The target is a toxin of the ToxN/AbiQ family, part of a type III toxin-antitoxin system from Bacillota. Its binding site consists of short strands and the loops around them, and the binder is a nanobody of 121 residues.

Target sequence: MIYQEGYVYHIKDEYFEKVRDSNLMQNKEGGTYRPTFYCLRDNKTSLLWMVPLSSRVEKFKAIHDKQVTKYGKCLTIVLGEFDGKEAAFLLQNMFPIRDYYLDHIHTRNNNPVPVKHSIHKEVTTRMKKIRQLHSRGKKVVFPDIDRLEQIMLAEVKDNAAE

Starting nanobody sequence: EVQLVESGGGLVQPGGSLTLSCAASGSISSIDTMAWYRQAPGKKRELVAGILGNGYADYMDSVKGRFTISRDNAKNSVYLQMNSLRAEDTAVYYCTAVRTVRPSFGYVRYWGQGTLVTVSS

Co-folded model of the target and the binder:
């Protein structure tokens, strides 16, 4: 059960050093490494689509509520909880990786902690909508996900040709 | 603060076996995943095997079937049984552990000082 959708992982620094995208959230903040939700695996590319978490819920609630007021909804921020604490799931900062870049799974009391099924489904639904909007040229997320995907796919081809 | 101390490295012939040990001490109540990394001269440090607190283990492809990682939670220790050793297994082996930091859900990683394994005729 190494890499399953619906769980939270930490990402190797090597990914960020490889892709060098200044619009990705930093992997390390305040002396600790960021937790990231493995939302879904793209069956066509085999890449994993990741959603960063933040415990700065008040900050992201303010952003979320402002978008709800202006647009009637907020597509890119899911406010919820993880491992018994409030958390923001930041679809606005989503990115694709190869499973190689997963460092380790988040555990509590010796066991992996799943994201609640309802939150996983909500984030998945929104991620699919965001990817559709992006394919139509809409700027919905901060990282250059086309470039990131291209880099990851190039690595897959290089490994397979060996 | 967590301290990791490796032992068990040494010189061994191809086809031989070694057991590496690593003991964790200090503020260990929130230690989750433990693992072994290795670094051969001129190469980047690479993950060899990892183990969760519940005993679930995973391995890099080249060591599957030859190496076994295990864990004794009562002793806060992790072990790497290395069998059928090859020259390519020559490296400094590092024990590592991660501790979850609440409430951010971040982690801190701790490293041992390493133990040298040399596989040579």
């Amino acid at each position: 059960m190494i890499y399953q959708e619906g769980y939270v992982y930490h990402i190797k620094d090597e990914y960020f050093e490889k892709v060098r995208d200044s619009n990705l959230m930093q992997n390390k903040e305040g002396g600790t490494y960021r937790p990231t939700f493995y939302c879904l695996r793209d069956n066509k590319t085999s890449l994993l689509w990741m959603v960063p978490l933040s415990s700065r819920v008040e900050k992201f609630k303010a952003i979320h509520d402002k978008q709800v007021t202006k647009y009637g909804k907020c597509l890119t921020i899911v406010l919820g909880e993880f491992d018994g604490k409030e958390a923001a799931f930041l679809l606005q900062n989503m990115f694709p990786i190869r499973d190689y870049y997963l460092d380790h799974i988040h555990t509590r009391n010796n066991n992996p902690v799943p994201v609640k099924h309802s939150i996983h489904k909500e984030v998945t639904t929104r991620m699919k909508k965001i990817r559709q909007l992006h394919s139509r040229g809409k700027k919905v997320v901060f990282p250059d996900i086309d470039r990131l995907e291209q880099i990851m796919l190039a690595e897959v081809k290089d490994n397979a040709a060996e | 603060e967590v301290q990791l101390v490796e032992s068990g490295g040494g010189l061994v012939q191809p086809g031989g076996s070694l057991t590496l040990s690593c003991a964790a001490s200090g503020s260990i109540s929130s230690i989750d995943t433990m693992a072994w990394y290795r670094q051969a001269p001129g190469k980047k440090r690479e993950l060899v095997a990892g183990i969760l607190g519940n005993g679930y283990a995973d391995y890099m492809d080249s060591v599957k079937g030859r190496f076994t990682i295990s864990r004794d939670n009562a002793k806060n220790s992790v072990y790497l049984q290395m069998n059928s050793l090859r020259a390519e297994d020559t490296a400094v082996y590092y024990c590592t552990a991660v501790r979850t930091v609440r409430p951010s859900f971040g982690y801190v990683r701790y490293w041992g000082q390493g133990t040298l394994v040399t596989v040579s005729s």

On the target, the strands carry His10 and the stretch from Asp103 to Ile105, while the loops supply Thr32 to Pro35, Phe82, Asp83, Lys85 and much of His106 to Pro112. Numbering runs sequentially along each chain and follows no antibody scheme.

All structures and effects on binding here are computed, not measured, and reflect a model's judgment of the interface. Each variant is compared with the baseline, the best design up to that point.

## Variant 1: position 105

How would you predict target engagement to respond to mutating the nanobody's phenylalanine 105 to leucine?

Prediction: Probably much weaker engagement. In the baseline, this CDR3 ring lies against target Pro35, Phe82, Asp83, Lys85 and His106, and its backbone hydrogen-bonds to target His10. With leucine, the nanobody cannot be placed reliably on the target. The smaller side chain may fill this space poorly in the loop as it stands, though there are no dependable new contacts to confirm that. The baseline is unchanged.

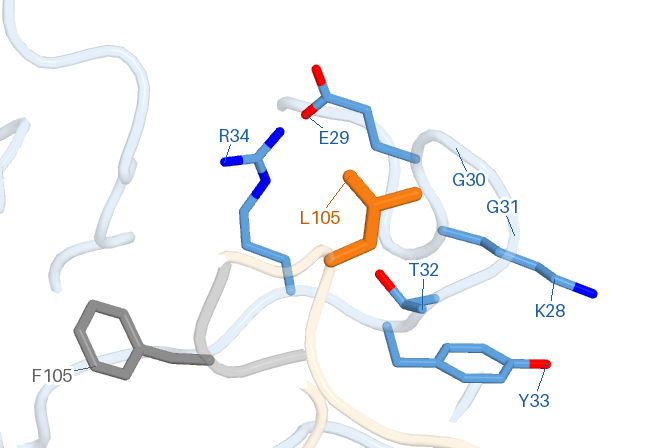
Phenylalanine 105 to leucine is overlaid on the earlier design's pose, with the old side chain gray, the new one orange and target residues Lys28 to Arg34 blue. In every panel, a dashed line is a polar contact in that particular model; the text follows the consensus of the predictions, so the two can differ.

## Variant 2: position 102

What, if anything, would you expect arginine 102 to glutamine to do to the strength of binding?

Prediction: Probably nothing. Arg102, in CDR3, forms a salt bridge with target Asp83 but sits near the like charge of target Arg108. Glutamine hydrogen-bonds to the aspartate and rests against the arginine. Giving up an attraction and a repulsion together plausibly leaves the balance even. The mutation is not carried forward.

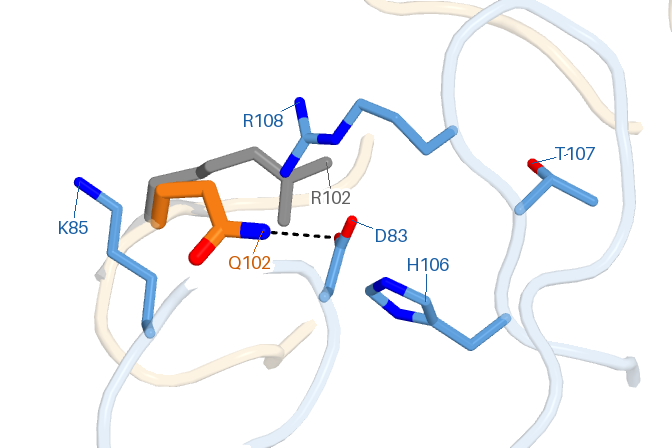
Arginine 102 to glutamine is shown with target Asp83, Lys85 and His106 to Arg108.

## Variant 3: position 98

Is the effect of valine 98 to threonine on affinity positive, negative or null?

Prediction: Negative, as modelled. Val98 of CDR3 sits against target His104. Threonine has nearly the same shape but trades a methyl group for a hydroxyl, and the variant yields no trustworthy bound arrangement. A reasonable inference is that this contact suits a nonpolar surface. Valine stays.

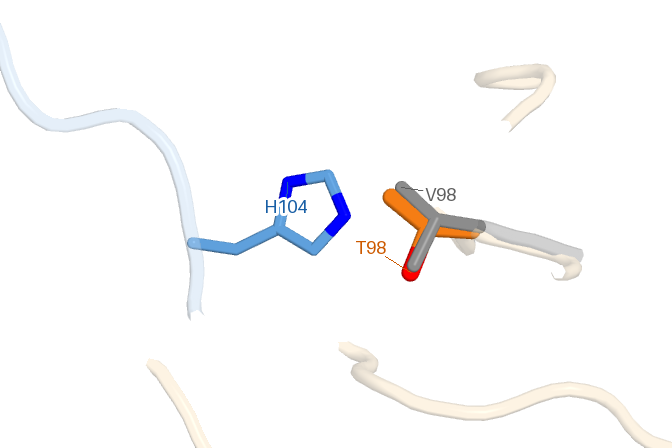
Valine 98 to threonine is shown beside target His104.

## Variant 4: position 53

Which bin does glycine 53 to glutamine belong in: stronger binder, weaker binder or no change?

Prediction: A much weaker binder is expected. Gly53, in CDR2, only grazes target Asn110, and with glutamine the model finds no convincing way to dock the nanobody. Glycine permits tight turns and close approaches that other residues resist, so its value may lie in the shape of the loop. The baseline keeps it.

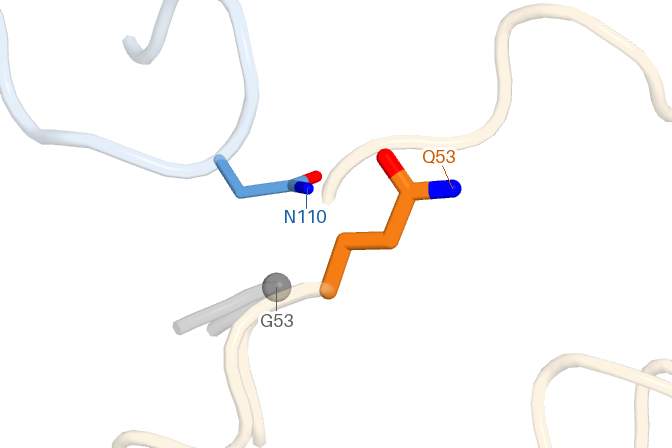
Glycine 53 to glutamine is shown beside target Asn110.

## Variant 5: position 57

What does alanine 57 to tyrosine do to binding?

Prediction: It is expected to weaken binding greatly. Ala57 of CDR2 has no consistent contact with the target, and the variant's placement is uncertain, so contacts do not explain the result. A bulky ring might disturb the nanobody's own structure around CDR2. Alanine is retained.

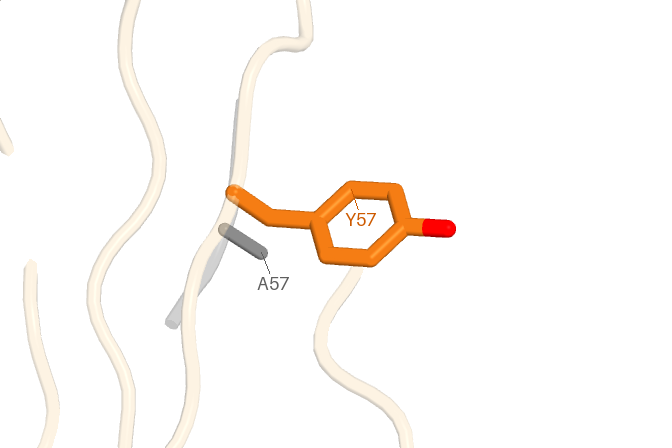
Alanine 57 to tyrosine is shown with no target residue near enough to draw.

## Variant 6: position 53

Is the glycine 53 to tyrosine variant predicted to bind the target more strongly?

Prediction: No, it appears to bind more weakly. The glancing contact with target Asn110 gives way to a complex that the model cannot settle. The setback is smaller than with glutamine, although tyrosine is larger, so bulk alone does not set the cost. Both results fit a CDR2 turn that prefers glycine, which remains in the baseline.

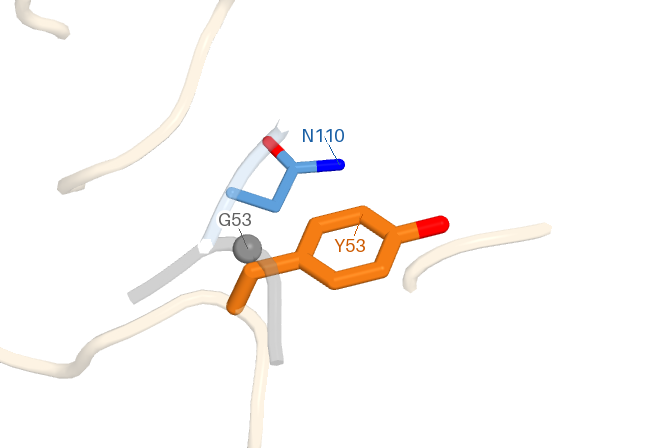
Glycine 53 to tyrosine is shown next to target Asn110.

## Variant 7: position 54

What consequence do you predict for target engagement from asparagine 54 to threonine?

Prediction: Probably far weaker engagement. Asn54 ties CDR2 to a target loop, hydrogen-bonding main chain to main chain with Asn110 and also bonding to Asn111. No reliable complex emerges with threonine. Although it too is polar, it is shorter and branches next to the backbone, which may spoil the geometry those bonds need. The baseline stands.

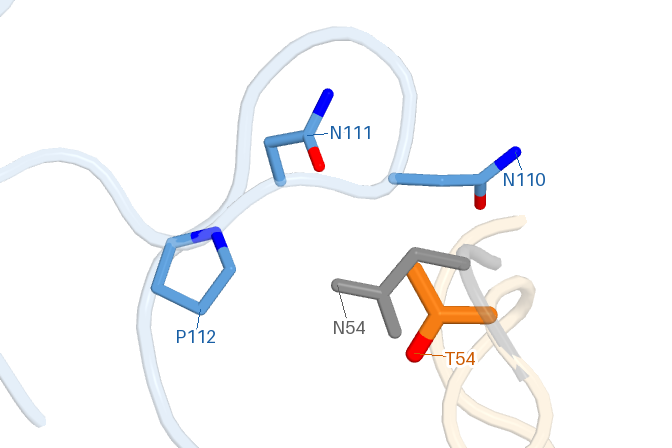
Asparagine 54 to threonine is shown with target Asn110, Asn111 and Pro112.

## Variant 8: position 103

What would you expect proline 103 to alanine to do to binding strength, if anything?

Prediction: Probably strengthen it. Pro103 of CDR3 merely brushes target Ser55 and Lys85, whereas the alanine's backbone hydrogen-bonds to that serine. Removing the proline ring frees a backbone NH and loosens the loop, which may let it settle differently.

Nanobody Phe105 gains contact with target Ser55 and Ala87 while losing its backbone bond to target His10, and nanobody Asp32 no longer presses against target Thr107. The Ala103 variant becomes the baseline.

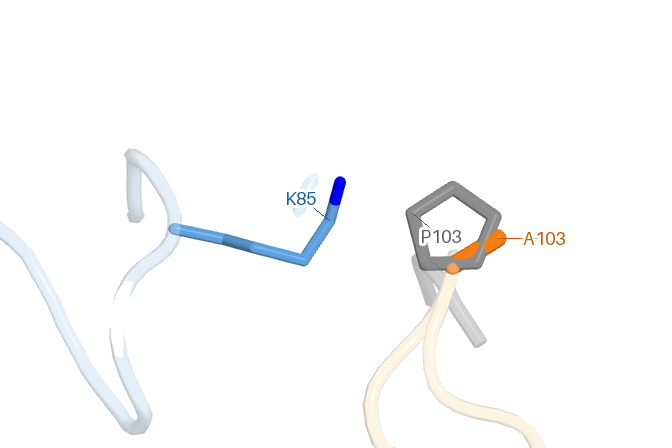
Proline 103 to alanine is shown near target Lys85.

## Variant 9: position 102

Does arginine 102 to aspartate have a positive, negative or null effect on affinity?

Prediction: The computed effect is negative. In this baseline, nanobody Arg102 holds target Asp83 through a salt bridge and a hydrogen bond to its backbone, and also leans on target Lys85. Aspartate gives these up for a salt bridge with target Arg108.

Elsewhere, nanobody Asp32 regains its packing with target Thr107, and nanobody Asp58 bonds to the backbone of target Ile2. These gains apparently do not repay the lost hold on target Asp83, which another acid would tend to repel. Arginine stays.

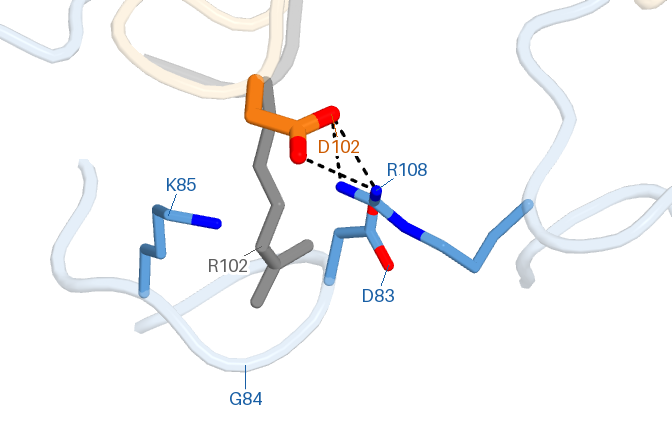
Arginine 102 to aspartate is shown with target Asp83, Gly84, Lys85 and Arg108.

## Variant 10: position 54

How would you sort asparagine 54 to lysine: stronger binder, weaker binder or no change?

Prediction: A far weaker binder, as modelled. Nanobody Asn54 nestles against target Asn110, hydrogen-bonding to its backbone and to target Asn111. The lysine variant has no dependable docked position. Since both a short, branched residue and a long, charged one fare badly, the fit seems to rely on asparagine's compact amide or its backbone preferences. The mutation is dropped.

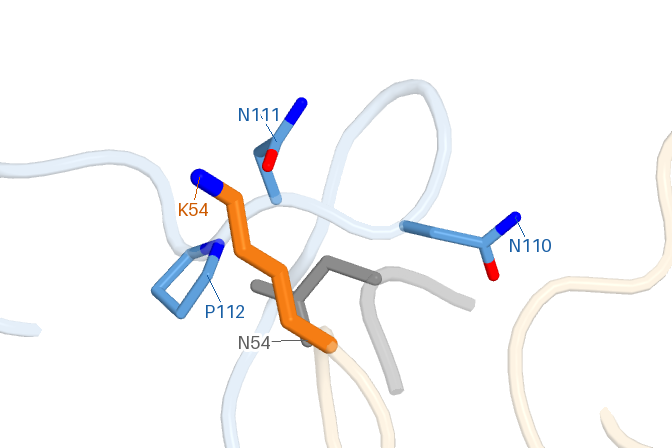
Asparagine 54 to lysine is shown alongside target Asn110, Asn111 and Pro112.

## Variant 11: position 105

What does phenylalanine 105 to leucine do to binding in the baseline that carries Ala103?

Prediction: It is expected to strengthen binding. The phenylalanine touches target Pro35, Ser55, Phe82, Asp83, Lys85 and Ala87, while leucine settles against target Phe82, Lys85 and His106. Nanobody Tyr107 now reaches target Arg34 and Pro35, and nanobody Asp32 rests on target Thr107 again, although the bond from nanobody Ala103 to target Ser55 disappears.

The same mutation is strongly unfavorable in variant 1, and the two backgrounds differ only at nanobody position 103. Without proline, CDR3 may be free to close around the smaller side chain. The baseline now carries Ala103 and Leu105.

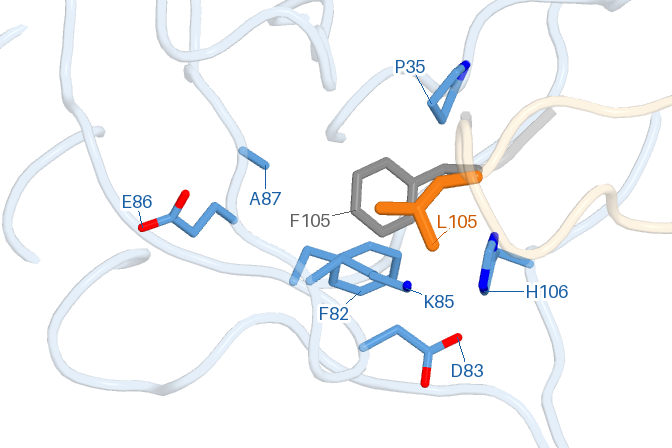
Phenylalanine 105 to leucine is shown among target Pro35, Phe82, Asp83, Lys85, Glu86, Ala87 and His106.

## Variant 12: position 106

Is the glycine 106 to lysine variant predicted to hold the target more tightly?

Prediction: No, it appears to bind more weakly. Gly106 of CDR3 makes only light contact with target Thr32, Tyr33 and Pro35. Lysine lies against the first two and forms a salt bridge with target Glu29, but it also brings positive charge near target Arg34, and nanobody Val101 loses contact with target Thr32. Repulsion or reduced loop flexibility may outweigh the new bridge. Glycine is kept.

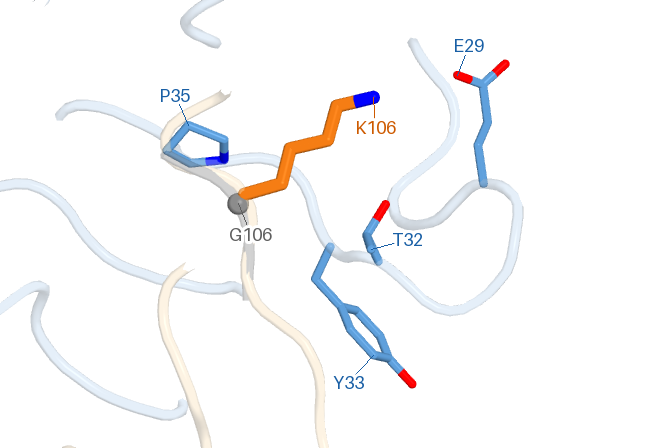
Glycine 106 to lysine is shown with target Glu29, Thr32, Tyr33 and Pro35.

## Variant 13: position 102

What do you predict arginine 102 to tryptophan means for target engagement?

Prediction: Probably weaker engagement. Tryptophan spreads across target Asp83, Gly84, Lys85 and Arg108 and removes the like-charge pairing with the last of these. However, it forms neither the salt bridge nor the backbone hydrogen bond that arginine makes with target Asp83. Broader contact seems a poor substitute for those polar bonds, and the baseline is unchanged.

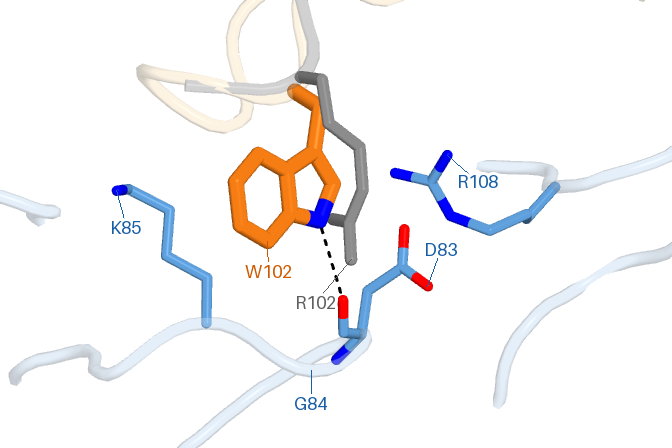
Arginine 102 to tryptophan is shown beside target Asp83 to Lys85 and Arg108.

## Variant 14: position 102

How, if at all, would you expect arginine 102 to isoleucine to alter binding strength?

Prediction: It would probably weaken it. Isoleucine keeps only a contact with target Arg108, and its side chain cannot hydrogen-bond to target Asp83. Aspartate, tryptophan and isoleucine all lose the polar link to that residue and fall behind, while glutamine keeps one and holds level in an earlier baseline. This suggests that the link matters more than positive charge itself. The nanobody retains Arg102.

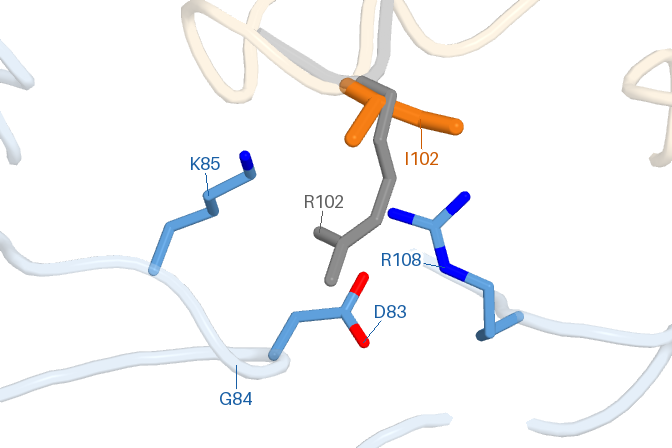
Arginine 102 to isoleucine is shown near target Asp83, Gly84, Lys85 and Arg108.

## Variant 15: position 33

Is the influence of threonine 33 to phenylalanine on affinity positive, negative or null?

Prediction: Strongly positive, as computed. Both side chains at this CDR1 position lie against target His104, but phenylalanine offers a broad aromatic face that may cover the histidine ring better.

Nanobody Leu105 also gains contact with target Asp83. Meanwhile, nanobody Asp32 and Val101 lose their packing against target Thr107 and Thr32, respectively, and nanobody Asn54 loses its main-chain pairing with target Asn110. The contacts alone therefore do not account for the size of the gain. Phe33 joins the baseline.

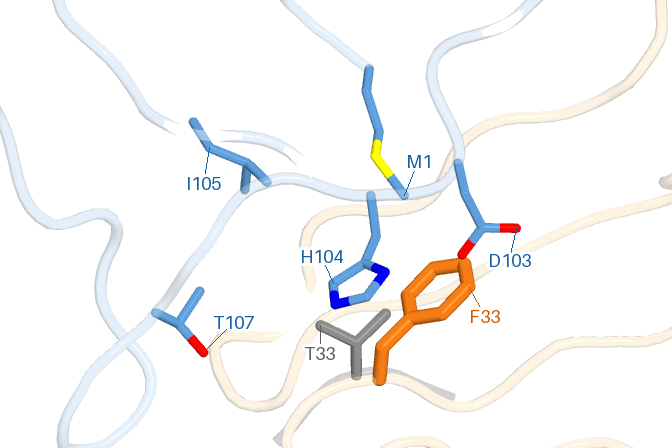
Threonine 33 to phenylalanine is shown with target Met1, Asp103, His104, Ile105 and Thr107.

## What the target favors

The best design combines threonine 33 to phenylalanine, proline 103 to alanine and phenylalanine 105 to leucine. It is predicted to bind far better than the starting nanobody, and its interface is modelled with confidence.

Final nanobody sequence: EVQLVESGGGLVQPGGSLTLSCAASGSISSIDFMAWYRQAPGKKRELVAGILGNGYADYMDSVKGRFTISRDNAKNSVYLQMNSLRAEDTAVYYCTAVRTVRASLGYVRYWGQGTLVTVSS

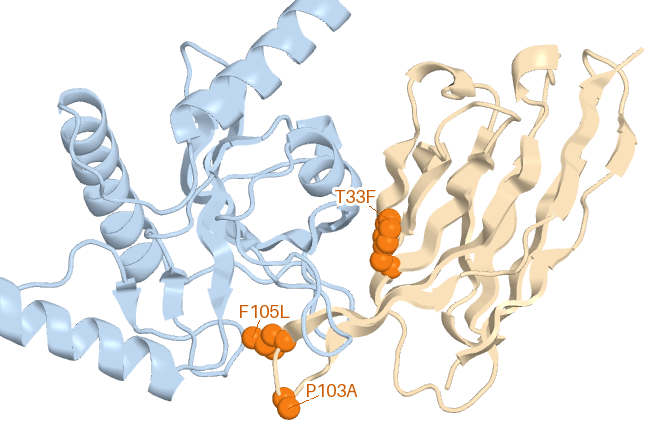
The whole final complex is shown with the target pale blue, the nanobody pale orange and the side chains that differ from the start as orange spheres.

The predictions favor nonpolar cover for target His104, from an aromatic ring at nanobody position 33 and valine at 98. In CDR3, they favor a hydrogen-bond donor at 102 that reaches target Asp83, alanine over proline at 103, and leucine at 105 once that alanine is present. In CDR2, they favor glycine at 53, alanine at 57, and asparagine at 54 to bond with the backbone of target Asn110.

Nanobody Tyr107 lies among target His10, Tyr33 to Pro35 and His106. Nanobody Tyr37 and Arg109 engage target Asp103, and nanobody Asp32 bonds to target Thr107. These positions also support the modelled interface, although no variant tests them.

The predictions argue against enlarging the nanobody's small residues at 53 and 57, replacing its Asn54, adding a hydroxyl at 98, placing lysine at 106, or pairing Leu105 with Pro103. At position 102, they favor keeping the polar link to target Asp83 over trading it for extra packing or a different salt bridge.